Q: The target here is citrate lyase holo-[acyl-carrier protein] synthase from Geoalkalibacter, and the binder is a 63-residue minibinder. How does the starting design sit?
Target sequence: MLCDAFQTDLLAARDLRQTQIDGALAVGRPWVGSLCLALPGEEKTPPGALDLFAWGRHLLEVAMPGFEPLQEQIDPLGSWLLVSAKTDALSAKRIGIALENRHPAARLFDFDIYLPRSGPLSRASLGMDERPCLLCRRAARNCIRLKRHHPEEVVRAAHALIACFRNSSPGRLSD
Starting binder: MDMFRRMLAYLRRNGLPEEDMEKLYELFRKFQYYYERGDERALYYYRKLMKIFYHFLIFPGRF

A model of the two together, with the target as the first chain:
């Protein structure tokens, strides 16, 4: 089977996001933040995902002085927000980590801080432990790289977290 | 080809181990070699690269 248009669309979406990050930094910003849901599998907007993302976006907006959305979109990789704020980069990263701890489903958020000349802040460069796998206590990046778990299992675990969020947060978040 | 180079840079910058990166660069060099010559073997290496890229795009590594 030939590589299909969907695979090409995913790659192009990743590349376009990077182009937008680079452009936002090139105008002289000290950092920009990239928020997405690190959802495994081909379905990037399963039921509840948009509500979860809107909730997390709102929490960042409340927590960050001078919150300014630079780009907001849903692309083949899912929901995405590019943001700047009046905080420093380290404070912004700490706010993102605090978001990840607000709800079991919030661990699906991936908030990266991009700097002009050094690329994204890594968890290692901040002295933080690696993110655990959804299914075990090993590092997520190693389980993904080594294909340790059946793909359907990983997807089900992520979708269960989103379902848990929907059941525990009945109120709507404004767009 | 620039999109593939940028994806390789992305994976390296986000922590894919050097051993894995070496295998990817070898595949990319073979893809380029056959593509520039119009050789149908370019499709084989293209498919191998895209399969690997697809895996990391649908299972984001959080590197």
């Amino acid at each position: 089977m030939l590589c299909d248009a969907f695979q090409t669309d995913l790659l192009a979406a990743r590349d376009l996001r990077q182009t937008q990050i680079d452009g936002a930094l090139a105008v002289g910003r000290p950092w920009v933040g990239s928020l997405c849901l690190a959802l495994p599998g081909e379905e990037k907007t399963p039921p509840g995902a948009l509500d979860l993302f809107a909730w997390g976006r709102h929490l960042l907006e409340v927590a960050m002085p001078g919150f300014e959305p630079l780009q907001e979109q849903i692309d083949p990789l899912g929901s995405w927000l590019l943001v700047s704020a009046k905080t420093d980069a380290l404070s912004a990263k700490r706010i993102g980590i605090a978001l990840e701890n607000r709800h079991p489903a919030a661990r699906l958020f991936d908030f990266d801080i991009y700097l002009p000349r050094s690329g994204p802040l890594s968890r290692a460069s901040l002295g933080m432990d690696e993110r655990p796998c959804l299914l075990c206590r090993r590092a997520a990046r190693n389980c993904i790289r080594l294909k340790r778990h059946h793909p359907e299992e990983v997807v089900r675990a992520a979708h269960a977290l989103i379902a848990c969020f929907r059941n525990s947060s009945p109120g709507r978040l404004s767009d | 080809m620039d999109m593939f180079r940028r994806m390789l840079a992305y994976l390296r910058r986000n922590g894919l181990p050097e051993e894995d990166m070496e295998k990817l660069y070898e595949l990319f060099r073979k893809f380029q070699y056959y593509y520039e010559r119009g050789d149908e073997r370019a499709l084989y290496y293209y498919r191998k690269l895209m399969k690997i890229f697809y895996h990391f795009l649908i299972f984001p590594g959080r590197f």

A: All of this is computed: the structures are models, and whether a change helps or hurts binding is a prediction no experiment has checked. In the starting model, the binder's helices 1 and 3 lie against target helix residues around L11. From helix 1, M3, F4 and M7 pack on L11, R6 forms a salt bridge with D15, and Y10 packs on R14. From helix 3, M50 and F53 also meet L11, Y54 packs on F6, Q7 and L10 and hydrogen-bonds to E42, and L57 reaches L10, L11, R14 and L77. I58 pairs backbone to backbone with G41. The C-terminal loop follows: F59 packs on P40, I144 and P151, and P60 on A38 and L39.

Q: Start with F53I/L57I/I58M/R62F, three changes in helix 3 and one in the end loop. Is this variant predicted to bind the target less well than the running best, which is still the start?

A: Yes, far less well, so the start remains the running best. I53 almost loses the target's L11, and I57 keeps R14 but gives up L10, L11 and L77. M58 keeps its backbone pairing with G41 but not the backbone hydrogen bond to K44. F62 leaves R131 for R141, I144 and R145. The likely reason is the lost greasy packing around L11, though the four changes can't be separated.

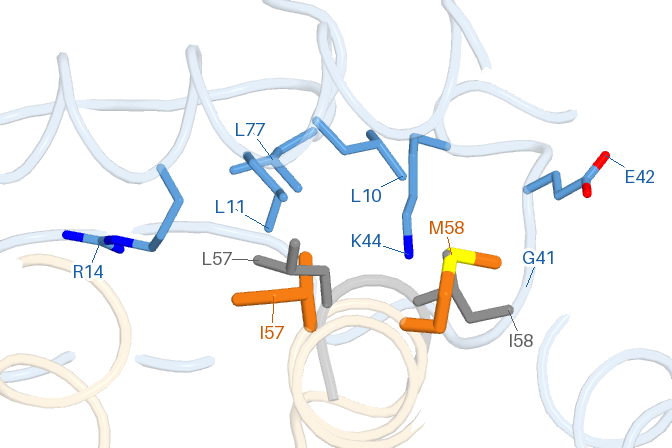
I58M and L57I, with target residues including L10, L11, G41 and L77; old side chains are gray, new ones orange and the target's residues blue. In every panel, a dashed line is a polar contact in that particular model; the text counts only contacts that most of the models share.

Q: Is M3V/I58R/P60V expected to be affinity-enhancing or affinity-reducing? R62I comes with it.

A: Expected to be strongly reducing, and none of it is kept. The model no longer places the binder dependably, so there are no new contacts to read. Before, M3 in helix 1 packed on the target's L11, A12 and D15, I58 sat on G41 beside K44, P60 lay on A38 and L39, and R62 packed on R131. One plausible problem is I58R, which brings a positive charge close to K44.

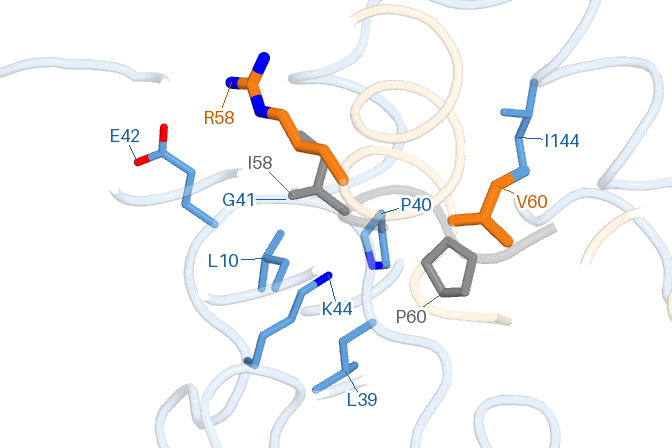
I58R and P60V, drawn with target residues including L39, P40, G41 and K44.

Q: Real talk, is M3F/M50S/F56Y/I58T predicted to be bad news for binding?

A: Yes, predicted binding suffers, and the start stays in place. The pose shifts. F3 swaps the target's A12 and D15 for C3, Q7 and T8 while holding L11. S50, in helix 3, barely reaches the target, where M50 had packed on Q7 and L11. Y56 keeps I144 but loses R145, and T58 keeps its backbone bonds to G41 and K44. Serine is probably too short and polar to replace methionine's packing, but the other changes may share the blame.

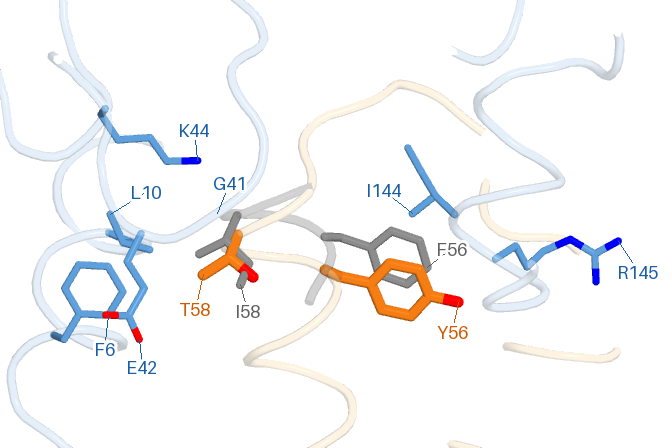
I58T and F56Y, drawn with target residues including F6, G41, K44 and I144.

Q: Could you give me your best estimate of whether F4Y/Y46M/F56W/F59P strengthens, weakens or preserves binding to the target?

A: Weakens it badly, by this predicted estimate; the start carries on. The model finds no trustworthy placement. F4 had packed on the target's L11, F56 on I144 and R145, and F59 on P40, I144 and P151, while Y46 made only marginal contact with T8. F59P swaps an aromatic ring for a much smaller side chain, which may cost the loop its hold, but nothing here isolates it.

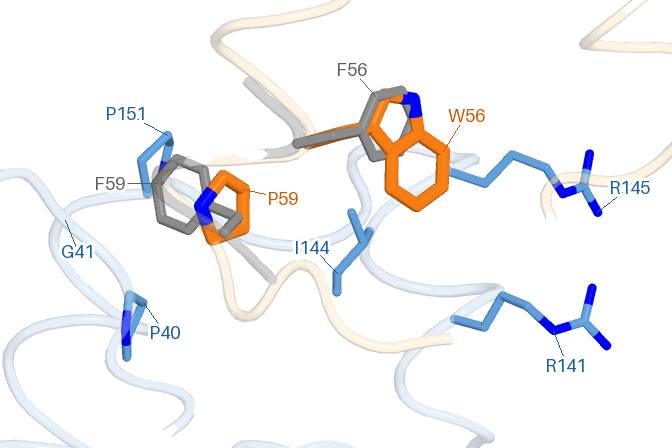
F59P and F56W, drawn with target residues including P40, I144, R145 and P151.

Q: Were the binder to carry Y10R/F53W/Y54V/L57P, how would it be expected to fare against the target relative to the running best?

A: Likely much worse than the reference, which is unchanged. Again no reliable pose survives. All four residues face the target: Y10 on R14, F53 on L11, Y54 on F6, Q7, L10 and E42, and L57 on L10, L11, R14 and L77. Y10R sets arginine against arginine, and proline tends to break a helix such as the one holding L57. Either could contribute.

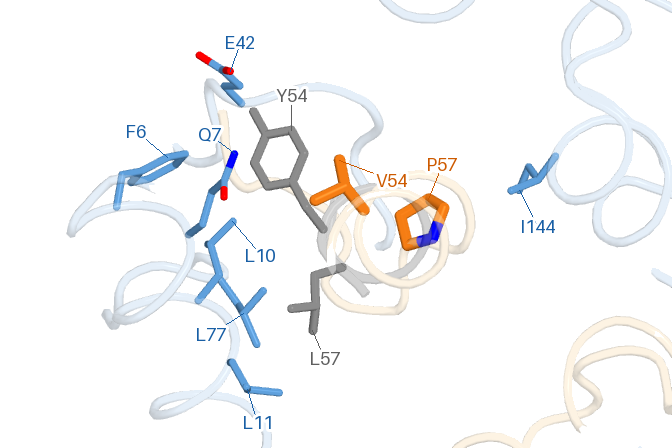
Y54V and L57P, the variant laid onto the earlier design's pose, with target residues including F6, L10, E42 and L77.

Q: Is the L16V/Y54M/F56L variant predicted to bind the target less well than the running best?

A: Yes, much less well, and the start is kept. This time the contacts can be read. M54 still packs on the target's Q7 and L10 but loses F6 and E42, including the hydrogen bond to E42. L56 no longer holds I144 or R145, and V16, in the loop after helix 1, drops R145. H55 also loses its hydrogen bond to the backbone of I144. Methionine has no hydroxyl to offer E42, a likely part of the loss.

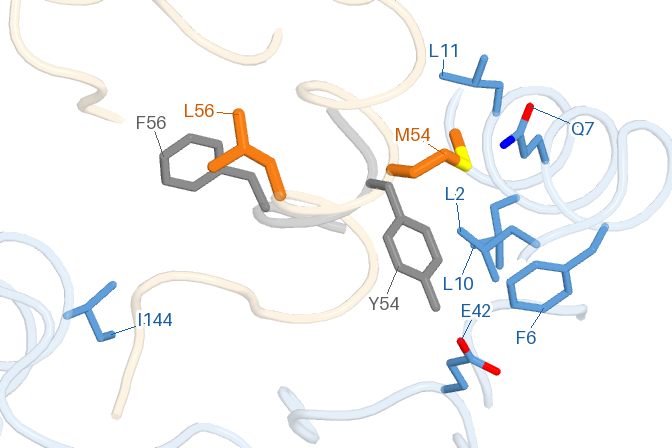
Y54M and F56L, drawn with target residues including F6, L10, E42 and I144.

Q: Is Y54A/F56Y/F59W/F63R expected to be affinity-enhancing or affinity-reducing?

A: Expected to be strongly reducing; nothing carries over. The model can't settle on a pose. Y54 had packed on the target's F6, Q7, L10 and E42, F56 on I144 and R145, and F59 on P40, I144 and P151, with F63 only grazing R141. Alanine removes tyrosine's ring and hydroxyl together, and F63R puts a positive charge near R141. Both look unfavorable, but the bundle doesn't say which matters more.

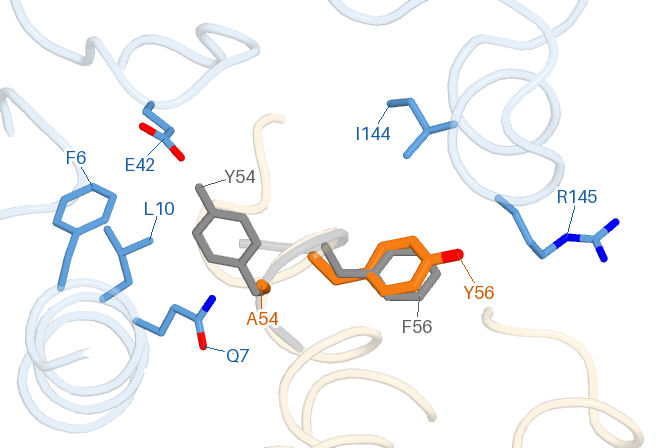
Y54A and F56Y, the variant laid onto the earlier design's pose, with target residues including F6, E42, I144 and R145.

Q: Real talk, is L16F/H55F/G61F predicted to be bad news for binding?

A: Yes, predicted binding suffers, so the start still stands. Yet little moves. F16 keeps the target's R145, F55 in helix 3 keeps I144 and K147 but loses the hydrogen bond to I144's backbone, and F61 in the end loop remains marginal near R141 and I144. F59 loses I144. These contacts don't clearly account for the drop.

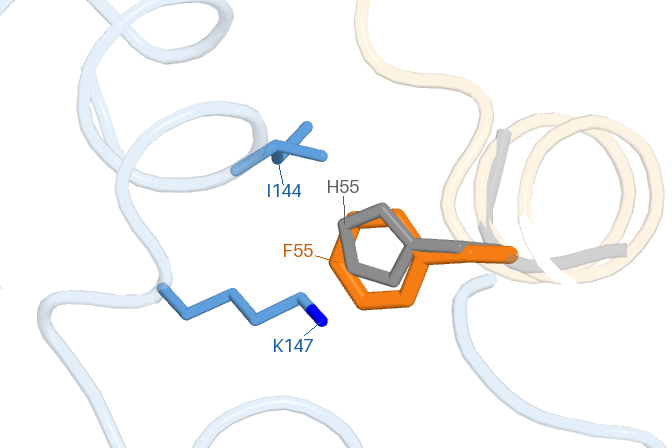
H55F, drawn with target residues I144 and K147.

Q: Could you give me your best estimate of whether M3I/D20Q/H55K/G61W strengthens, weakens or preserves binding?

A: Strengthens it, by this predicted estimate, and all four changes are carried forward. I3 keeps the target's L11 and D15 but drops A12. Q20, in helix 2, gives up a salt bridge with R145, and K55 no longer holds I144 or K147. In return W61 packs on A140, R141 and I144, where G61 had hardly any contact, and F59 gains G41. Tryptophan's large aromatic surface plausibly outweighs the losses, though the changes came together.

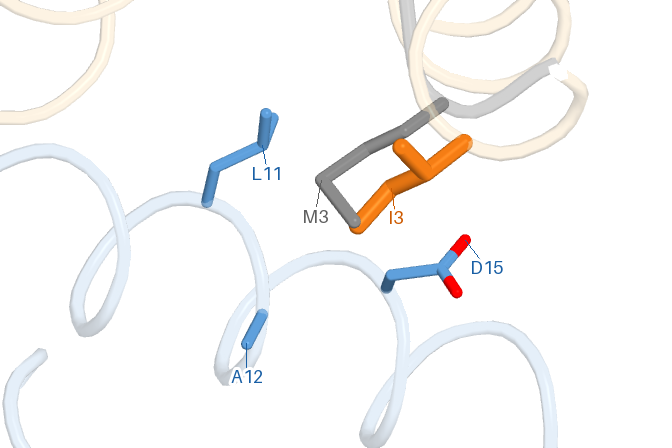
M3I, drawn with target residues L11, A12 and D15.

Q: Were this new running best to carry F4W/K51Y/I58A/F59H, how would it be expected to fare?

A: Likely much worse than the reference, so the M3I/D20Q/H55K/G61W design stays. No dependable pose remains. F4 had packed on the target's L11, I58 on G41 and E42 with backbone bonds to G41 and K44, and F59 on P40, G41 and P151; K51 made only slight contact with Q7. Alanine offers less greasy surface than isoleucine, and histidine is more polar than phenylalanine, so weaker packing is a fair suspicion.

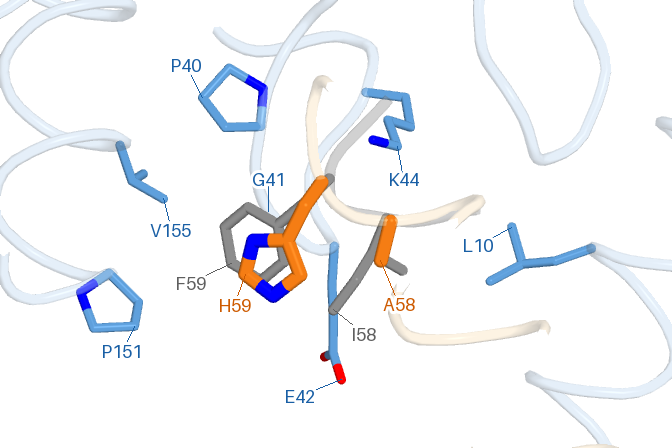
I58A and F59H, the variant laid onto the earlier design's pose, with target residues including P40, G41, K44 and P151.

Q: Is the I3E/F53L/P60V variant predicted to bind the target less well than the running best?

A: Yes, far less well; the running best is unchanged. The model loses its confident placement. I3 had packed on the target's L11 and D15, F53 on L11, and P60 on A38 and L39. I3E puts a negative charge beside D15, also negative, and takes greasy surface away from L11. That is a likely handicap, though not a proven sole cause.

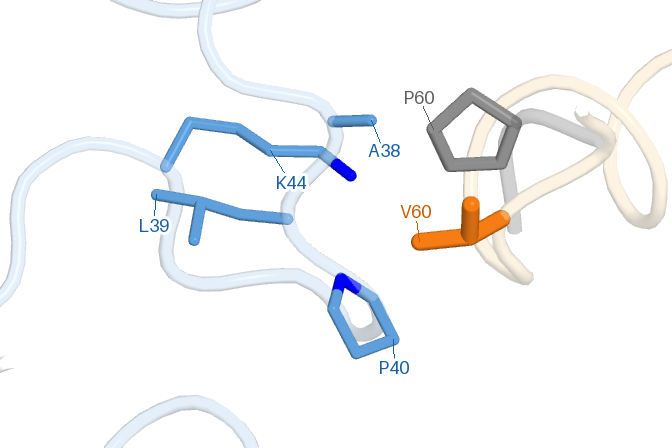
P60V, drawn with target residues A38, L39, P40 and K44.

Q: Is R6Q/Y10F/Y54D/R62Y expected to be affinity-enhancing or affinity-reducing?

A: Expected to be strongly reducing, and no change is kept. The pose can't be trusted. In the running best, R6 pairs with the target's D15, and R62 now forms salt bridges with D110 and D112. Y10 packs on R14, and Y54 hydrogen-bonds to E42. R6Q and R62Y erase positive charges facing acids, while Y54D sets an acid against E42. Charge is the likely theme, shared among several changes.

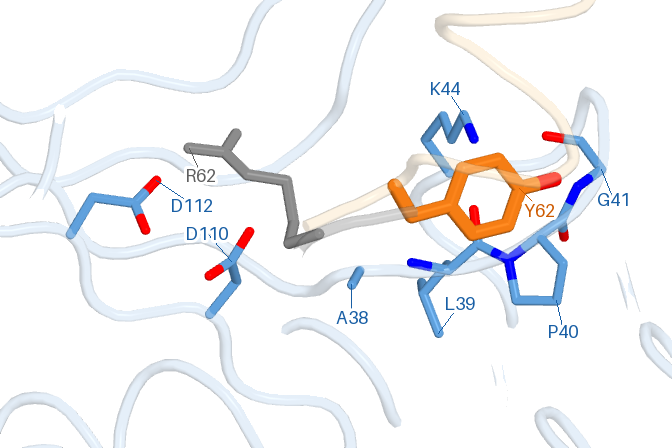
R62Y, the variant laid onto the earlier design's pose, with target residues including P40, K44, D110 and D112.

Q: Real talk, is I3V/R47M/K51Q predicted to be bad news for binding?

A: No, it's neutral news by prediction, and the running best stays as it was. V3 packs on the target's L11 and D15 just as I3 does. In helix 3, M47 loses a salt bridge with D4, Q51 loses a marginal touch on Q7, and L57 gains a backbone hydrogen bond to K44. Valine is greasy like isoleucine, which probably explains why position 3 holds.

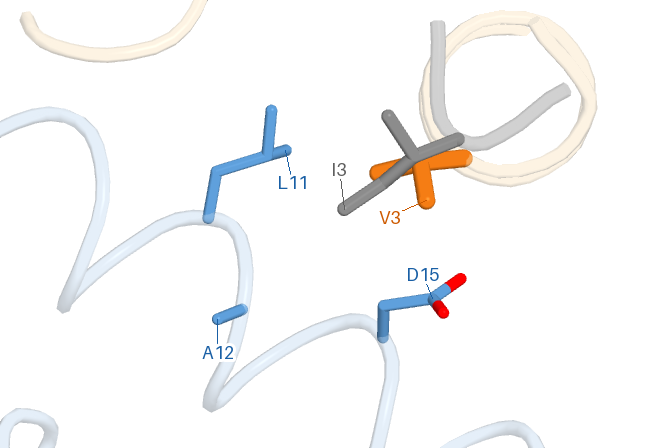
I3V, drawn with target residues L11, A12 and D15.

Q: Could you give me your best estimate of whether Y46W/F59W/F63Y strengthens, weakens or preserves binding?

A: Strengthens it, by this predicted estimate, and all three changes join the running best. W59 keeps the target's P40, G41 and P151 and adds V155. Y63 packs on R131, A140, R141 and I144, where F63 had only R141. R13, in helix 1, gains a hydrogen bond to the backbone of S118. W46 makes no steady contact, so the broader aromatic packing in the loop is the likelier source. F59W also appeared in the failed Y54A bundle, so it need not have been the fault there.

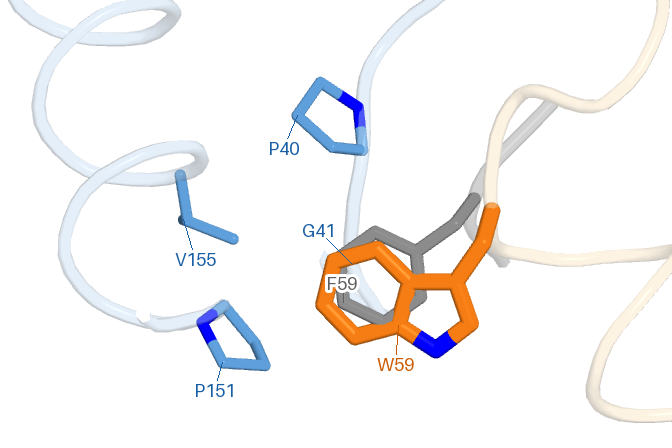
F59W, drawn with target residues P40, G41, P151 and V155.

Q: Were the binder to carry M50S/K55H/W59F/Y63F, how would it be expected to fare relative to the running best?

A: Likely much worse than the reference, which keeps its W59 and Y63. F59 loses the target's G41 and V155, F63 retains only a faint touch on R131, and S50 barely meets Q7 and L11. H55 regains slight contact with I144 and K147. R13 also loses its bond to S118's backbone. Reduced packing in both helix 3 and the loop probably explains the fall.

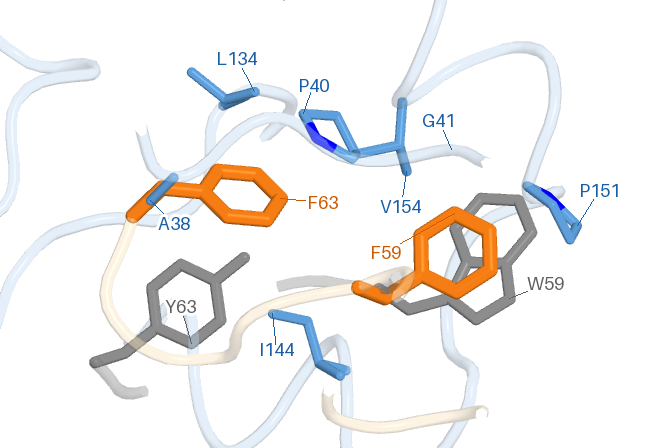
Y63F and W59F, the old binder laid onto the new pose, with target residues including P40, G41, I144 and P151.

Q: Is the F4V/L43F/L57Y variant predicted to bind the target less well than the running best?

A: Yes, far less well, and nothing is carried forward. No confident placement remains. F4 had packed on the target's L11, and L57 on L10, L11, R14 and L77; L43, in helix 3, had no steady contact. Tyrosine is bulkier and more polar than leucine, so it may fit poorly among L10, L11 and L77, though F4V could add to the damage.

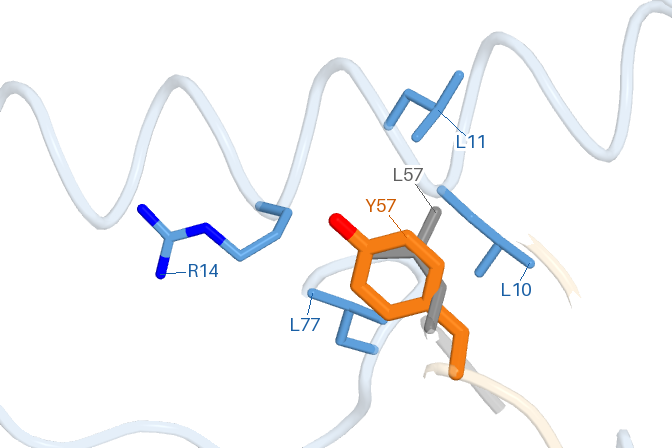
L57Y, drawn with target residues L10, L11, R14 and L77.

Q: Is R47A/L57I/I58K expected to be affinity-enhancing or affinity-reducing?

A: Expected to be strongly reducing, so the running best holds. The model gives no reliable pose. R47 had no steady contact to lose, whereas L57 packed on the target's L10, L11, R14 and L77, and I58 on G41 with backbone bonds to G41 and K44. I58K places a positive charge near K44, a plausible penalty alongside the change at L57.

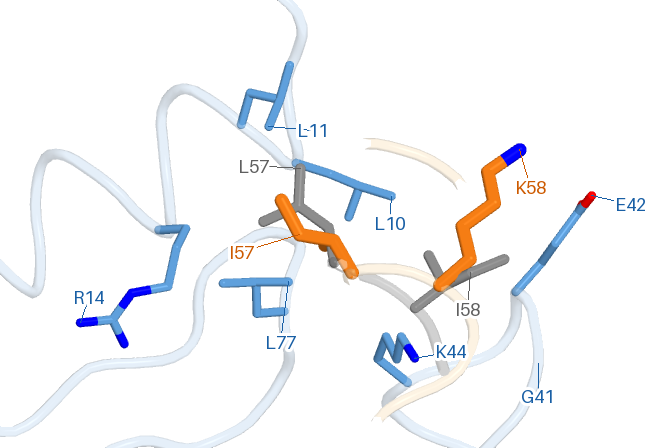
I58K and L57I, drawn with target residues including L10, L11, G41 and K44.

Q: Which design ends up best overall, and what does this target want from a binder?

A: The best is the start plus M3I/D20Q/H55K/G61W and Y46W/F59W/F63Y, predicted to bind better than the start.
Final binder: MDIFRRMLAYLRRNGLPEEQMEKLYELFRKFQYYYERGDERALYYWRKLMKIFYKFLIWPWRY

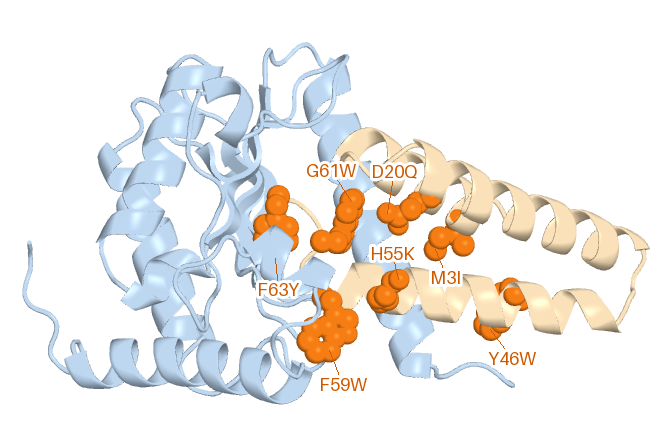
The whole final complex, target pale blue and binder pale orange, with side chains that differ from the start as orange spheres.

Q: And the lessons?

A: The predictions favor a greasy core against the target's L10, L11 and L77. Keep L57, F53, F4 and M50: every bundle that altered one of them lost. Position 3 accepts isoleucine or valine; glutamate there came with a large loss. Keep Y54, whose ring packs on F6 and L10 while it also hydrogen-bonds to E42; valine, methionine, alanine and aspartate all appeared in losing variants. I58 is best left alone beside G41 and K44, especially avoiding added positive charge.

In the end loop, broad aromatics look favorable: tryptophan at 59 against P40, G41, P151 and V155, tryptophan at 61 and tyrosine at 63 near A140, R141 and I144. P60 is safest unchanged, as P60V appeared only in losing bundles. Positive charge suits R6, facing D15, and R62, facing D110 and D112, while Y10 is better not made positive beside R14. Positions 20, 47 and 55 seem more forgiving, since contacts lost there came with equal or better predicted binding. Because the changes were tested in groups, each lesson is a strong hint at most.